Side-chain preferences of a nanobody against a ferric siderophore reductase domain protein

The target was a ferric siderophore reductase C-terminal domain-containing protein from Streptosporangiaceae.

Target sequence: MPVSPRVRELAAMGGYFAVEVGSLGDGWRPVDELIQDADLIASQVVHVAEQLGTKERRVAASILFQGLAARFLSPPVGLLVLHGVAGGFDPSRVHWRPVPHGPLPLRLEEWPLMPVRGDGAGLLYQAVVAGFLKPLAATVGRGVSIAPAILWGNAASALAGSVRALAQYQPQRTEAALTLGRELLAIGVLRGQGTFAARPFFVRRNCCLYYRVPGGGMCGDCVLRYRPARGRNE

Starting nanobody (VHH), numbered sequentially along the chain like the target: QVQLQESGGGLVQAGGSLRLSCAASGSILSNNIAGWYRQAPGKEREFVAAINSDGITLYADSVKGRFTISRDNAKNTVYLQMNSLKPEDTAVYYCAVDNPFRPFSFYWGQGTQVTVSS

Folding the sequences together gives this model.
Amino acid sequence: MPVSPRVRELAAMGGYFAVEVGSLGDGWRPVDELIQDADLIASQVVHVAEQLGTKERRVAASILFQGLAARFLSPPVGLLVLHGVAGGFDPSRVHWRPVPHGPLPLRLEEWPLMPVRGDGAGLLYQAVVAGFLKPLAATVGRGVSIAPAILWGNAASALAGSVRALAQYQPQRTEAALTLGRELLAIGVLRGQGTFAARPFFVRRNCCLYYRVPGGGMCGDCVLRYRPARGRNE
Amino acid sequence: QVQLQESGGGLVQAGGSLRLSCAASGSILSNNIAGWYRQAPGKEREFVAAINSDGITLYADSVKGRFTISRDNAKNTVYLQMNSLKPEDTAVYYCAVDNPFRPFSFYWGQGTQVTVSS
């Protein structure tokens, strides 16, 4: 099937937005097999730790979760902001394929996108936060001792990143992206995890642990940047 | 440590062309999006162009049809061909590459000055 112009436009904004549409072939597995598999998630945490040069599994788990949160949030956020459409984005329909690092490849056989009238933020929260991220957080928590608030702060940072990317690449969509972002940050586990502002763009409530990565420094959203703290990097 | 080094900037007359290069340390470009941003004095840094690992490109409206981004993964280098330059293209141009460990985070170059005279 030909790639929809909307899906192609989304892919051009980077690997966190890109979703392939077409026949499922060898190597594609449903995302629910990933996010519910404690052994697979534990092995991915170890792999991330090795790539980062850290022995701290909490740090690796935090980074893994934020990467996957960005991956699952960005495509539906982008489509809603750019085109006012949603639907068909759930862990049984979305398929993944392993890669050594970087954004996880995602593929759908069909993407039955429908115009959204009304509560787009509520729809995205149920589809992504409830459908993908809550099961993933539970799986991570079985393998690694990490405070749930860190994981939900990471999801908020991932959301803020997708909003920032949309504002950067599509400046005429900035207010729509910020409105959606603020609405999502008012729902459930995302409530109180961070705030959009003029400068900095987003400040989260708690630490993502990235400063503990060798050579990592502080992220732009980091709560530690807004305290008089040792080790602040430019 | 990831390092990005821009080159190819300079002074050019309106209507002219320049080609910017960005050499990346290590193999950072192979799976990452790369891009160019620019900052004029007193203005915020703005997006110019991006290219992903599959060669799919995105351009700011102000440069579409005049600028072309490309990449050479074997040389670990990204390029910006700038044609039909206008005085409003005057800025410091920065190369950017996605941080593979932090979503929507970039490694940045030091910048190269482009000045377009009328």

All structures and effects described here were obtained by computation, and none was measured experimentally.

The first step, F101→R in the binder's CDR3, was predicted to weaken binding. The phenylalanine had rested against target Q51 and L52, whereas the arginine variant could not be placed on the target with confidence. A flat, nonpolar ring probably suited the leucine surface better than a flexible, charged side chain. The starting design remained the baseline.

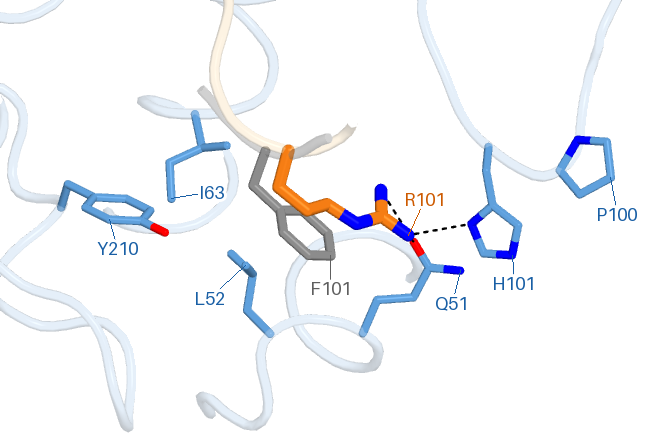
F101→R near target Q51, L52 and I63, with the old side chain in gray, the new one in orange and target residues in blue. These views use one predicted model apiece and draw its polar contacts as dashes; the text counts only contacts that most of the models share.

R102→S, at the next CDR3 position, was predicted to be strongly deleterious. The arginine had lain against target Y210, and with serine no reliable binding pose emerged. Arginine has a hydrocarbon stem that can cover part of an aromatic ring, and a small, polar serine may have offered too little such surface. The edit was discarded.

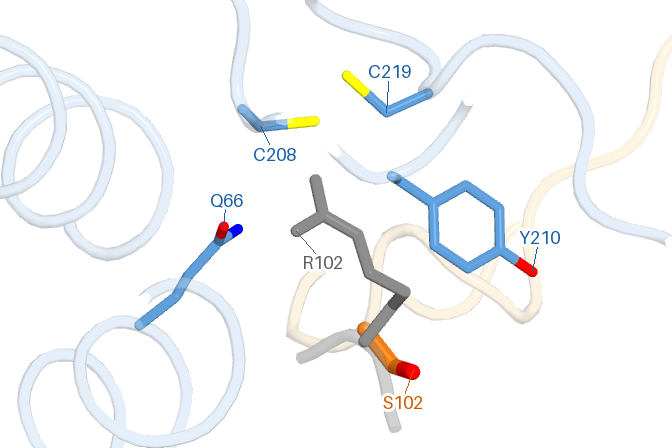
R102→S beside target Q66, C208, Y210 and C219.

With N31→I + R102→V, the modelled interface improved greatly. In CDR1, N31 had only grazed target H101, and the isoleucine found no consistent partner. V102 preserved the packing against target Y210, suggesting that a compact nonpolar group could serve there without a positive charge. Elsewhere, binder N32 gained contact with target P103, binder I33 reached target Y169, and binder N52 formed a hydrogen bond to the backbone of target A11. Neither edit was tested alone, so the gain could not be assigned to either. Both were carried into the new baseline.

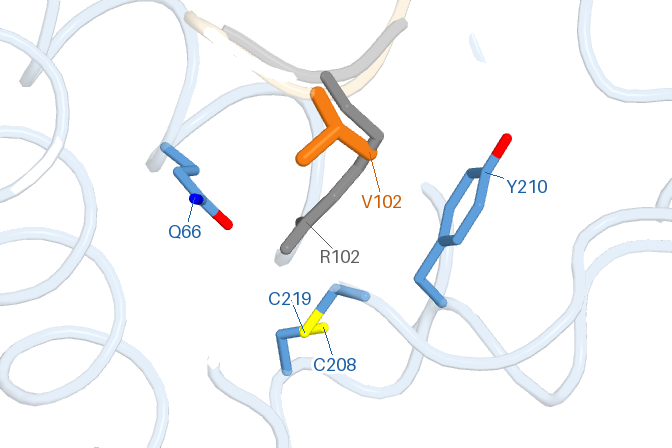
R102→V with target Q66, C208, Y210 and C219.

The CDR3 edit S105→M was predicted to be neutral. The serine had made no lasting contact with the target, while the longer methionine reached target Y210. Methionine often sits well against aromatic rings, but the added contact brought no evident benefit here, and S105 was retained.

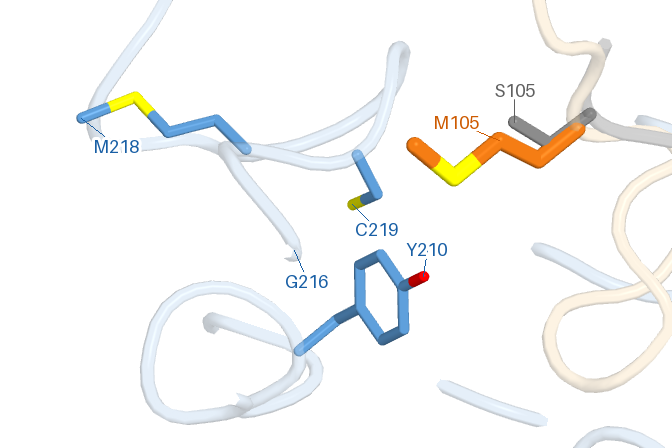
S105→M near target Y210, G216, M218 and C219.

N99→K, also in CDR3, was predicted to destabilize the complex. The asparagine had formed a hydrogen bond with target Y210, but the lysine merely brushed Y210 and G216. Binder F101 gained contact with target V48, which did not compensate. The short amide was probably better placed to meet the tyrosine than an amine at the end of a long chain, and the baseline kept N99.

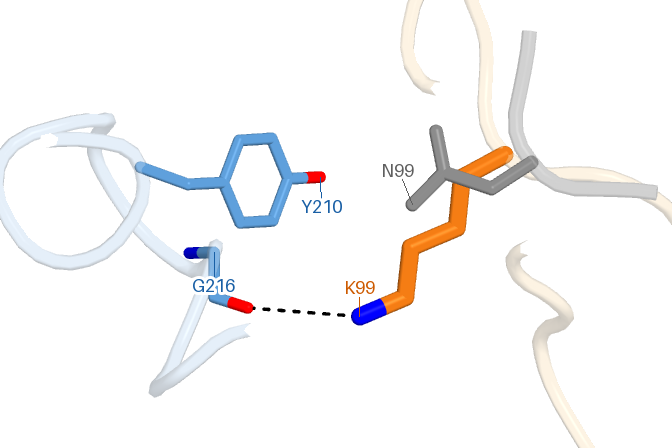
N99→K next to target Y210 and G216.

The modelled interface deteriorated sharply with F104→W. This CDR3 residue sat between Y16 and F17 of a target loop and G161, S162 and A165 of a target helix. Tryptophan touched the same residues, although binder I33 lost its contact with target Y169. The contacts alone did not account for so large an effect. One possibility was that the larger ring fitted poorly in a recess lined partly by small helical residues, and so disturbed the seating of the binder. The edit was rejected.

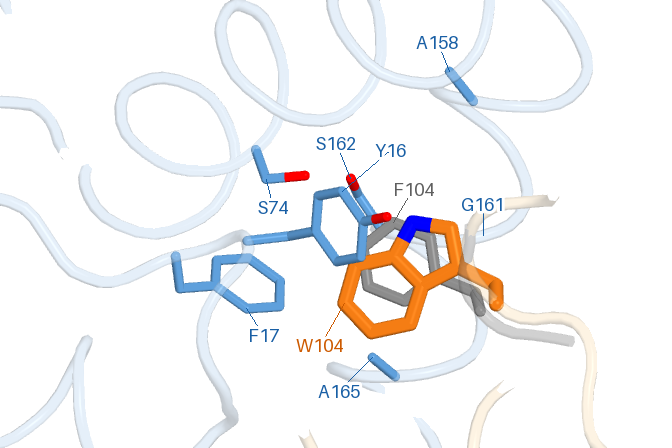
F104→W among target Y16, F17, G161, S162 and A165.

S30→Y + Y107→F was predicted to be tolerated, with no clear gain or loss. In CDR1, the tyrosine turned the serine's marginal contact with target H101 and G102 into proper packing. In CDR3, removal of the hydroxyl at position 107 ended a faint contact with target Y210, and binder F101 additionally reached target I63. These changes may each have mattered little, or they may have cancelled out. The baseline was unchanged.

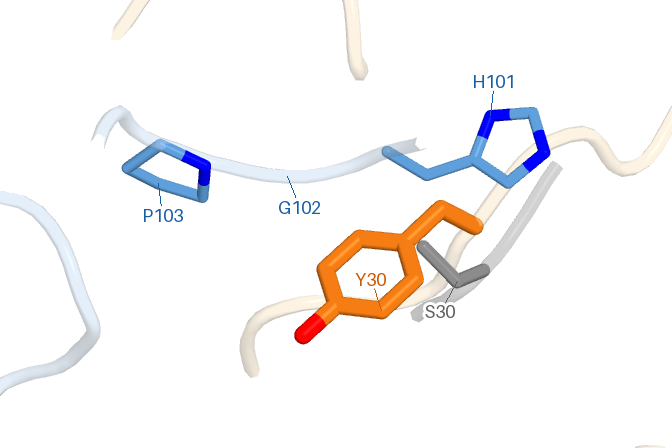
S30→Y beside target H101, G102 and P103.

The pair N32→L + A50→W was predicted to be highly damaging. N32 in CDR1 had formed a hydrogen bond to the backbone of target G15 and leaned on target P103. Leucine, whose side chain cannot form such a bond, only skimmed target H101 and G102. In CDR2, A50 had touched target Y169, whereas the tryptophan lay against target A12 and G14. The binder shifted, losing both the I33 contact with target Y169 and the N52 bond to target A11. The missing amide, the added bulk or both could have been responsible, and neither edit was kept.

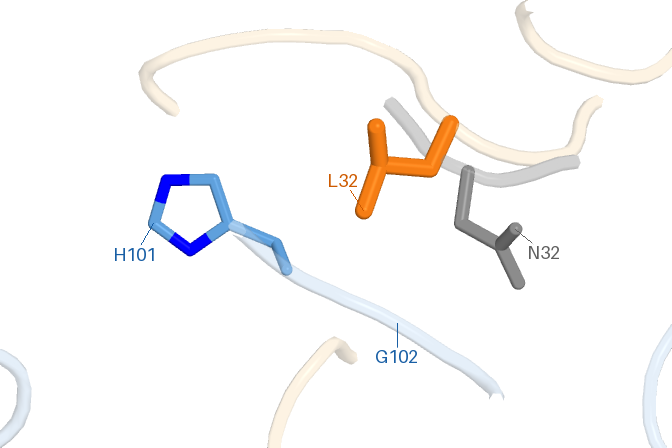
N32→L near target H101 and G102, with the old binder superimposed on the new pose.

F104→V was predicted to weaken binding severely. The phenylalanine had spanned the space from target Y16 and F17 to G161, S162 and A165, and the valine variant had no dependable pose. Valine is also hydrophobic, but it is short and lacks a ring. Taken with the tryptophan result, this suggested that the site required a particular size and shape, and F104 stayed in place.

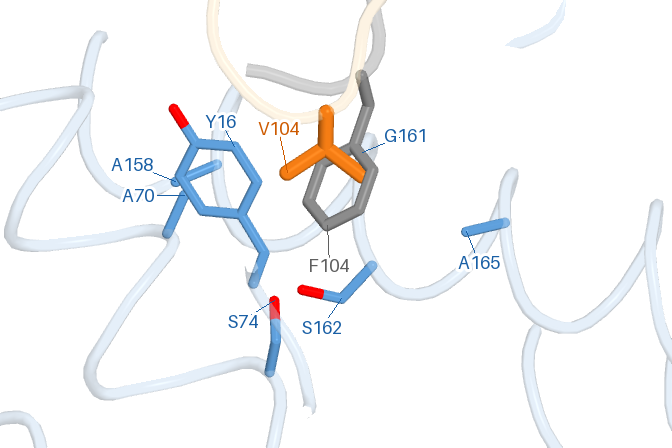
F104→V with target Y16, A70, G161, S162 and A165.

Two CDR1 edits, L29→Y + N32→I, were together predicted to destabilize the complex considerably. The tyrosine contacted target H101, as the leucine had. I32 maintained the contact with target P103 but lacked the hydrogen bond to the G15 backbone, and binder I33 again parted from target Y169. Both nonpolar replacements of N32 had thus accompanied large losses. This pointed to a role for the amide, although a second edit was present each time. The pair was set aside.

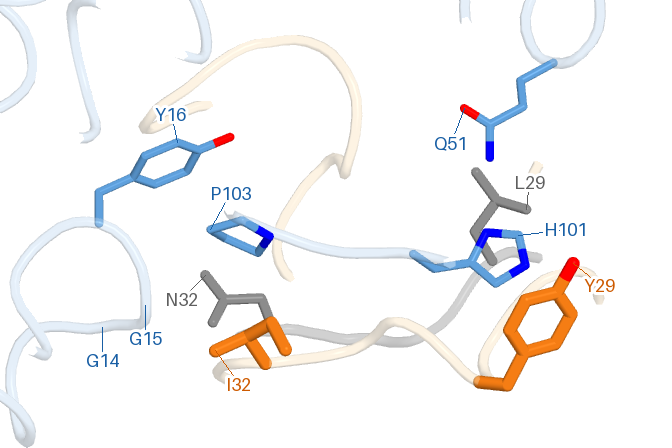
L29→Y + N32→I near target G15, H101 and P103.

For L58→R in CDR2, the prediction was strongly deleterious. The leucine had nestled against target A12, M13 and Y169, while the arginine retained only a glancing contact with A12. The binder moved, separating its N32 from target P103 and its I33 and framework F47 from target Y169. A charged group was probably ill suited to this largely nonpolar patch, and the baseline kept L58.

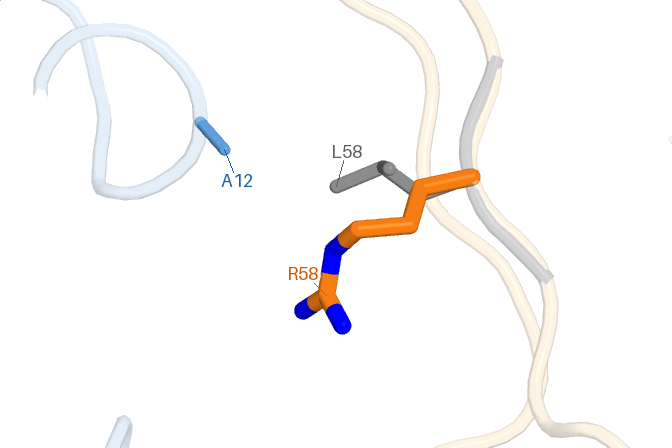
L58→R beside target A12, with the old binder superimposed on the new pose.

N99→R + S105→G caused a marked deterioration of the modelled interface. Like lysine before it, arginine gave up the hydrogen bond to target Y210 and made only slight contact with Y210 and G216. Position 105 had no regular partner as either serine or glycine. Binder F101 gained contacts with target V48 and I63, while binder I33 lost target Y169. The broken bond was a plausible cause, but glycine could also have made CDR3 more flexible. Neither edit was adopted.

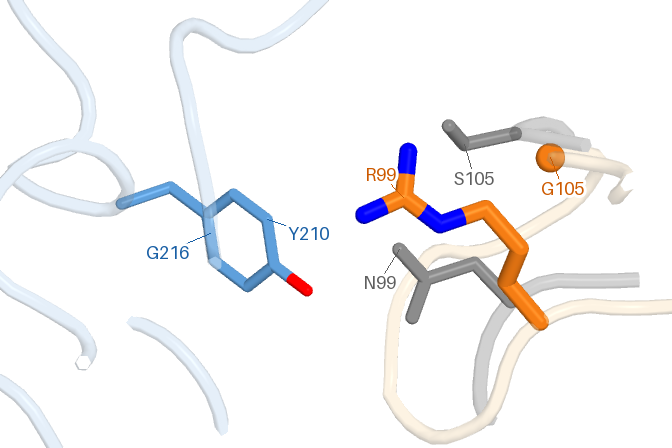
N99→R + S105→G near target Y210 and G216.

N99→I was predicted to be very damaging. Isoleucine is much closer to asparagine in length, but its side chain could not supply the hydrogen bond to target Y210, and the variant could not be positioned reliably. Since both long basic residues and a nonpolar one had fared worse, the position appeared to need a short polar group. N99 was again retained.

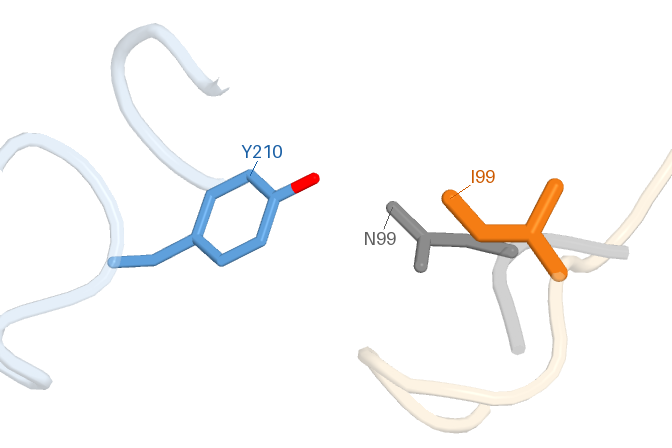
N99→I next to target Y210.

The CDR1 edit I33→R was predicted to strengthen binding. The isoleucine had made packing contacts with target M13, G14 and Y169. Arginine kept those with M13 and G14, and formed hydrogen bonds to Y169 and to the backbone of target A12. The pose shifted, and binder N32 lost its contact with target P103. The arginine's stem probably stood in for the isoleucine while its guanidinium group reached polar partners, which it had not done at position 58. This variant became the baseline.

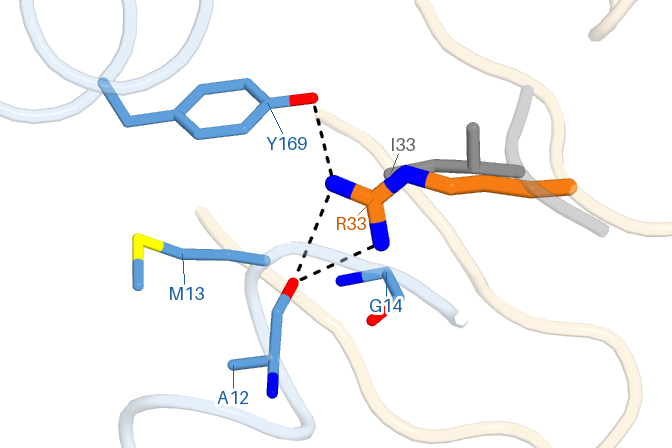
I33→R with target A12, M13, G14 and Y169.

R33→V + F104→G was predicted to weaken binding drastically. Valine could not reproduce the arginine's hydrogen bonds to target A12 and Y169, and glycine left no side chain to fill the space beside target Y16 and F17. No credible pose was obtained. The earlier sensitivity of position 104 made the glycine a likely contributor, but the two effects could not be separated, and both edits were dropped.

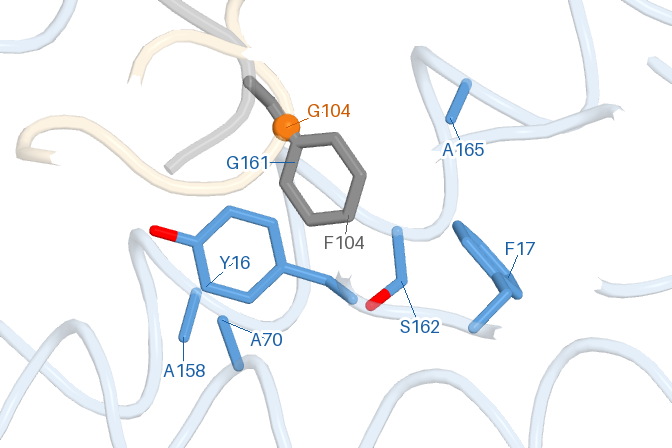
F104→G among target Y16, F17, G161, S162 and A165.

The best design overall carried N31→I + I33→R + R102→V. Its interface was modelled with confidence and was predicted to be greatly improved over that of the starting nanobody.

Final sequence: QVQLQESGGGLVQAGGSLRLSCAASGSILSINRAGWYRQAPGKEREFVAAINSDGITLYADSVKGRFTISRDNAKNTVYLQMNSLKPEDTAVYYCAVDNPFVPFSFYWGQGTQVTVSS

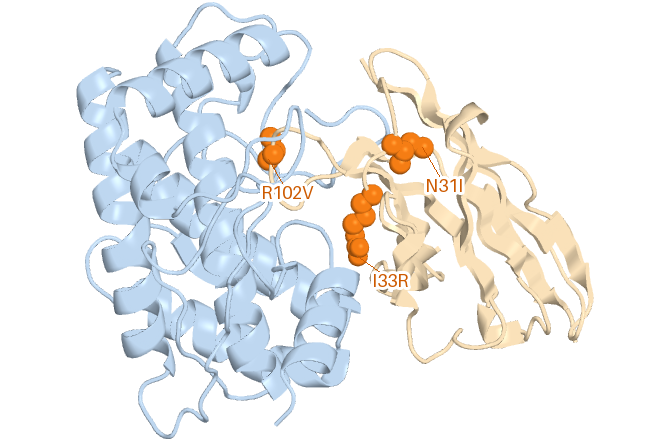
The whole final complex, with the target in pale blue, the binder in pale orange and the side chains that differ from the start as orange spheres.

The predictions favored a binder that engaged this target through closely fitted side chains in CDR3. Phenylalanine was preferred at position 104, between target Y16 and F17 and the helix bearing G161, S162 and A165, and at position 101, against target Q51 and L52. Between them, the unedited binder P103 lay against target Y16, Q66, G67 and A70. Target Y210 was best served by a hydrogen bond from binder N99 and by nonpolar packing from position 102, which was valine in the best design.

Around target A11 to G14 and Y169, the predictions favored a mixture of packing and hydrogen bonds. Binder L58 supplied nonpolar contact, alongside the unedited F47 and I56, while R33 and N52 bonded to the target backbone and R33 also to Y169. The changes to avoid were a larger or smaller residue at binder position 104, arginine at 58 or 101, serine at 102, and long basic or nonpolar residues at 99. Less certainly, the same held for nonpolar residues at 32 and added bulk at 50. Extra contacts from positions 30 and 105 brought no predicted advantage in the variants tried.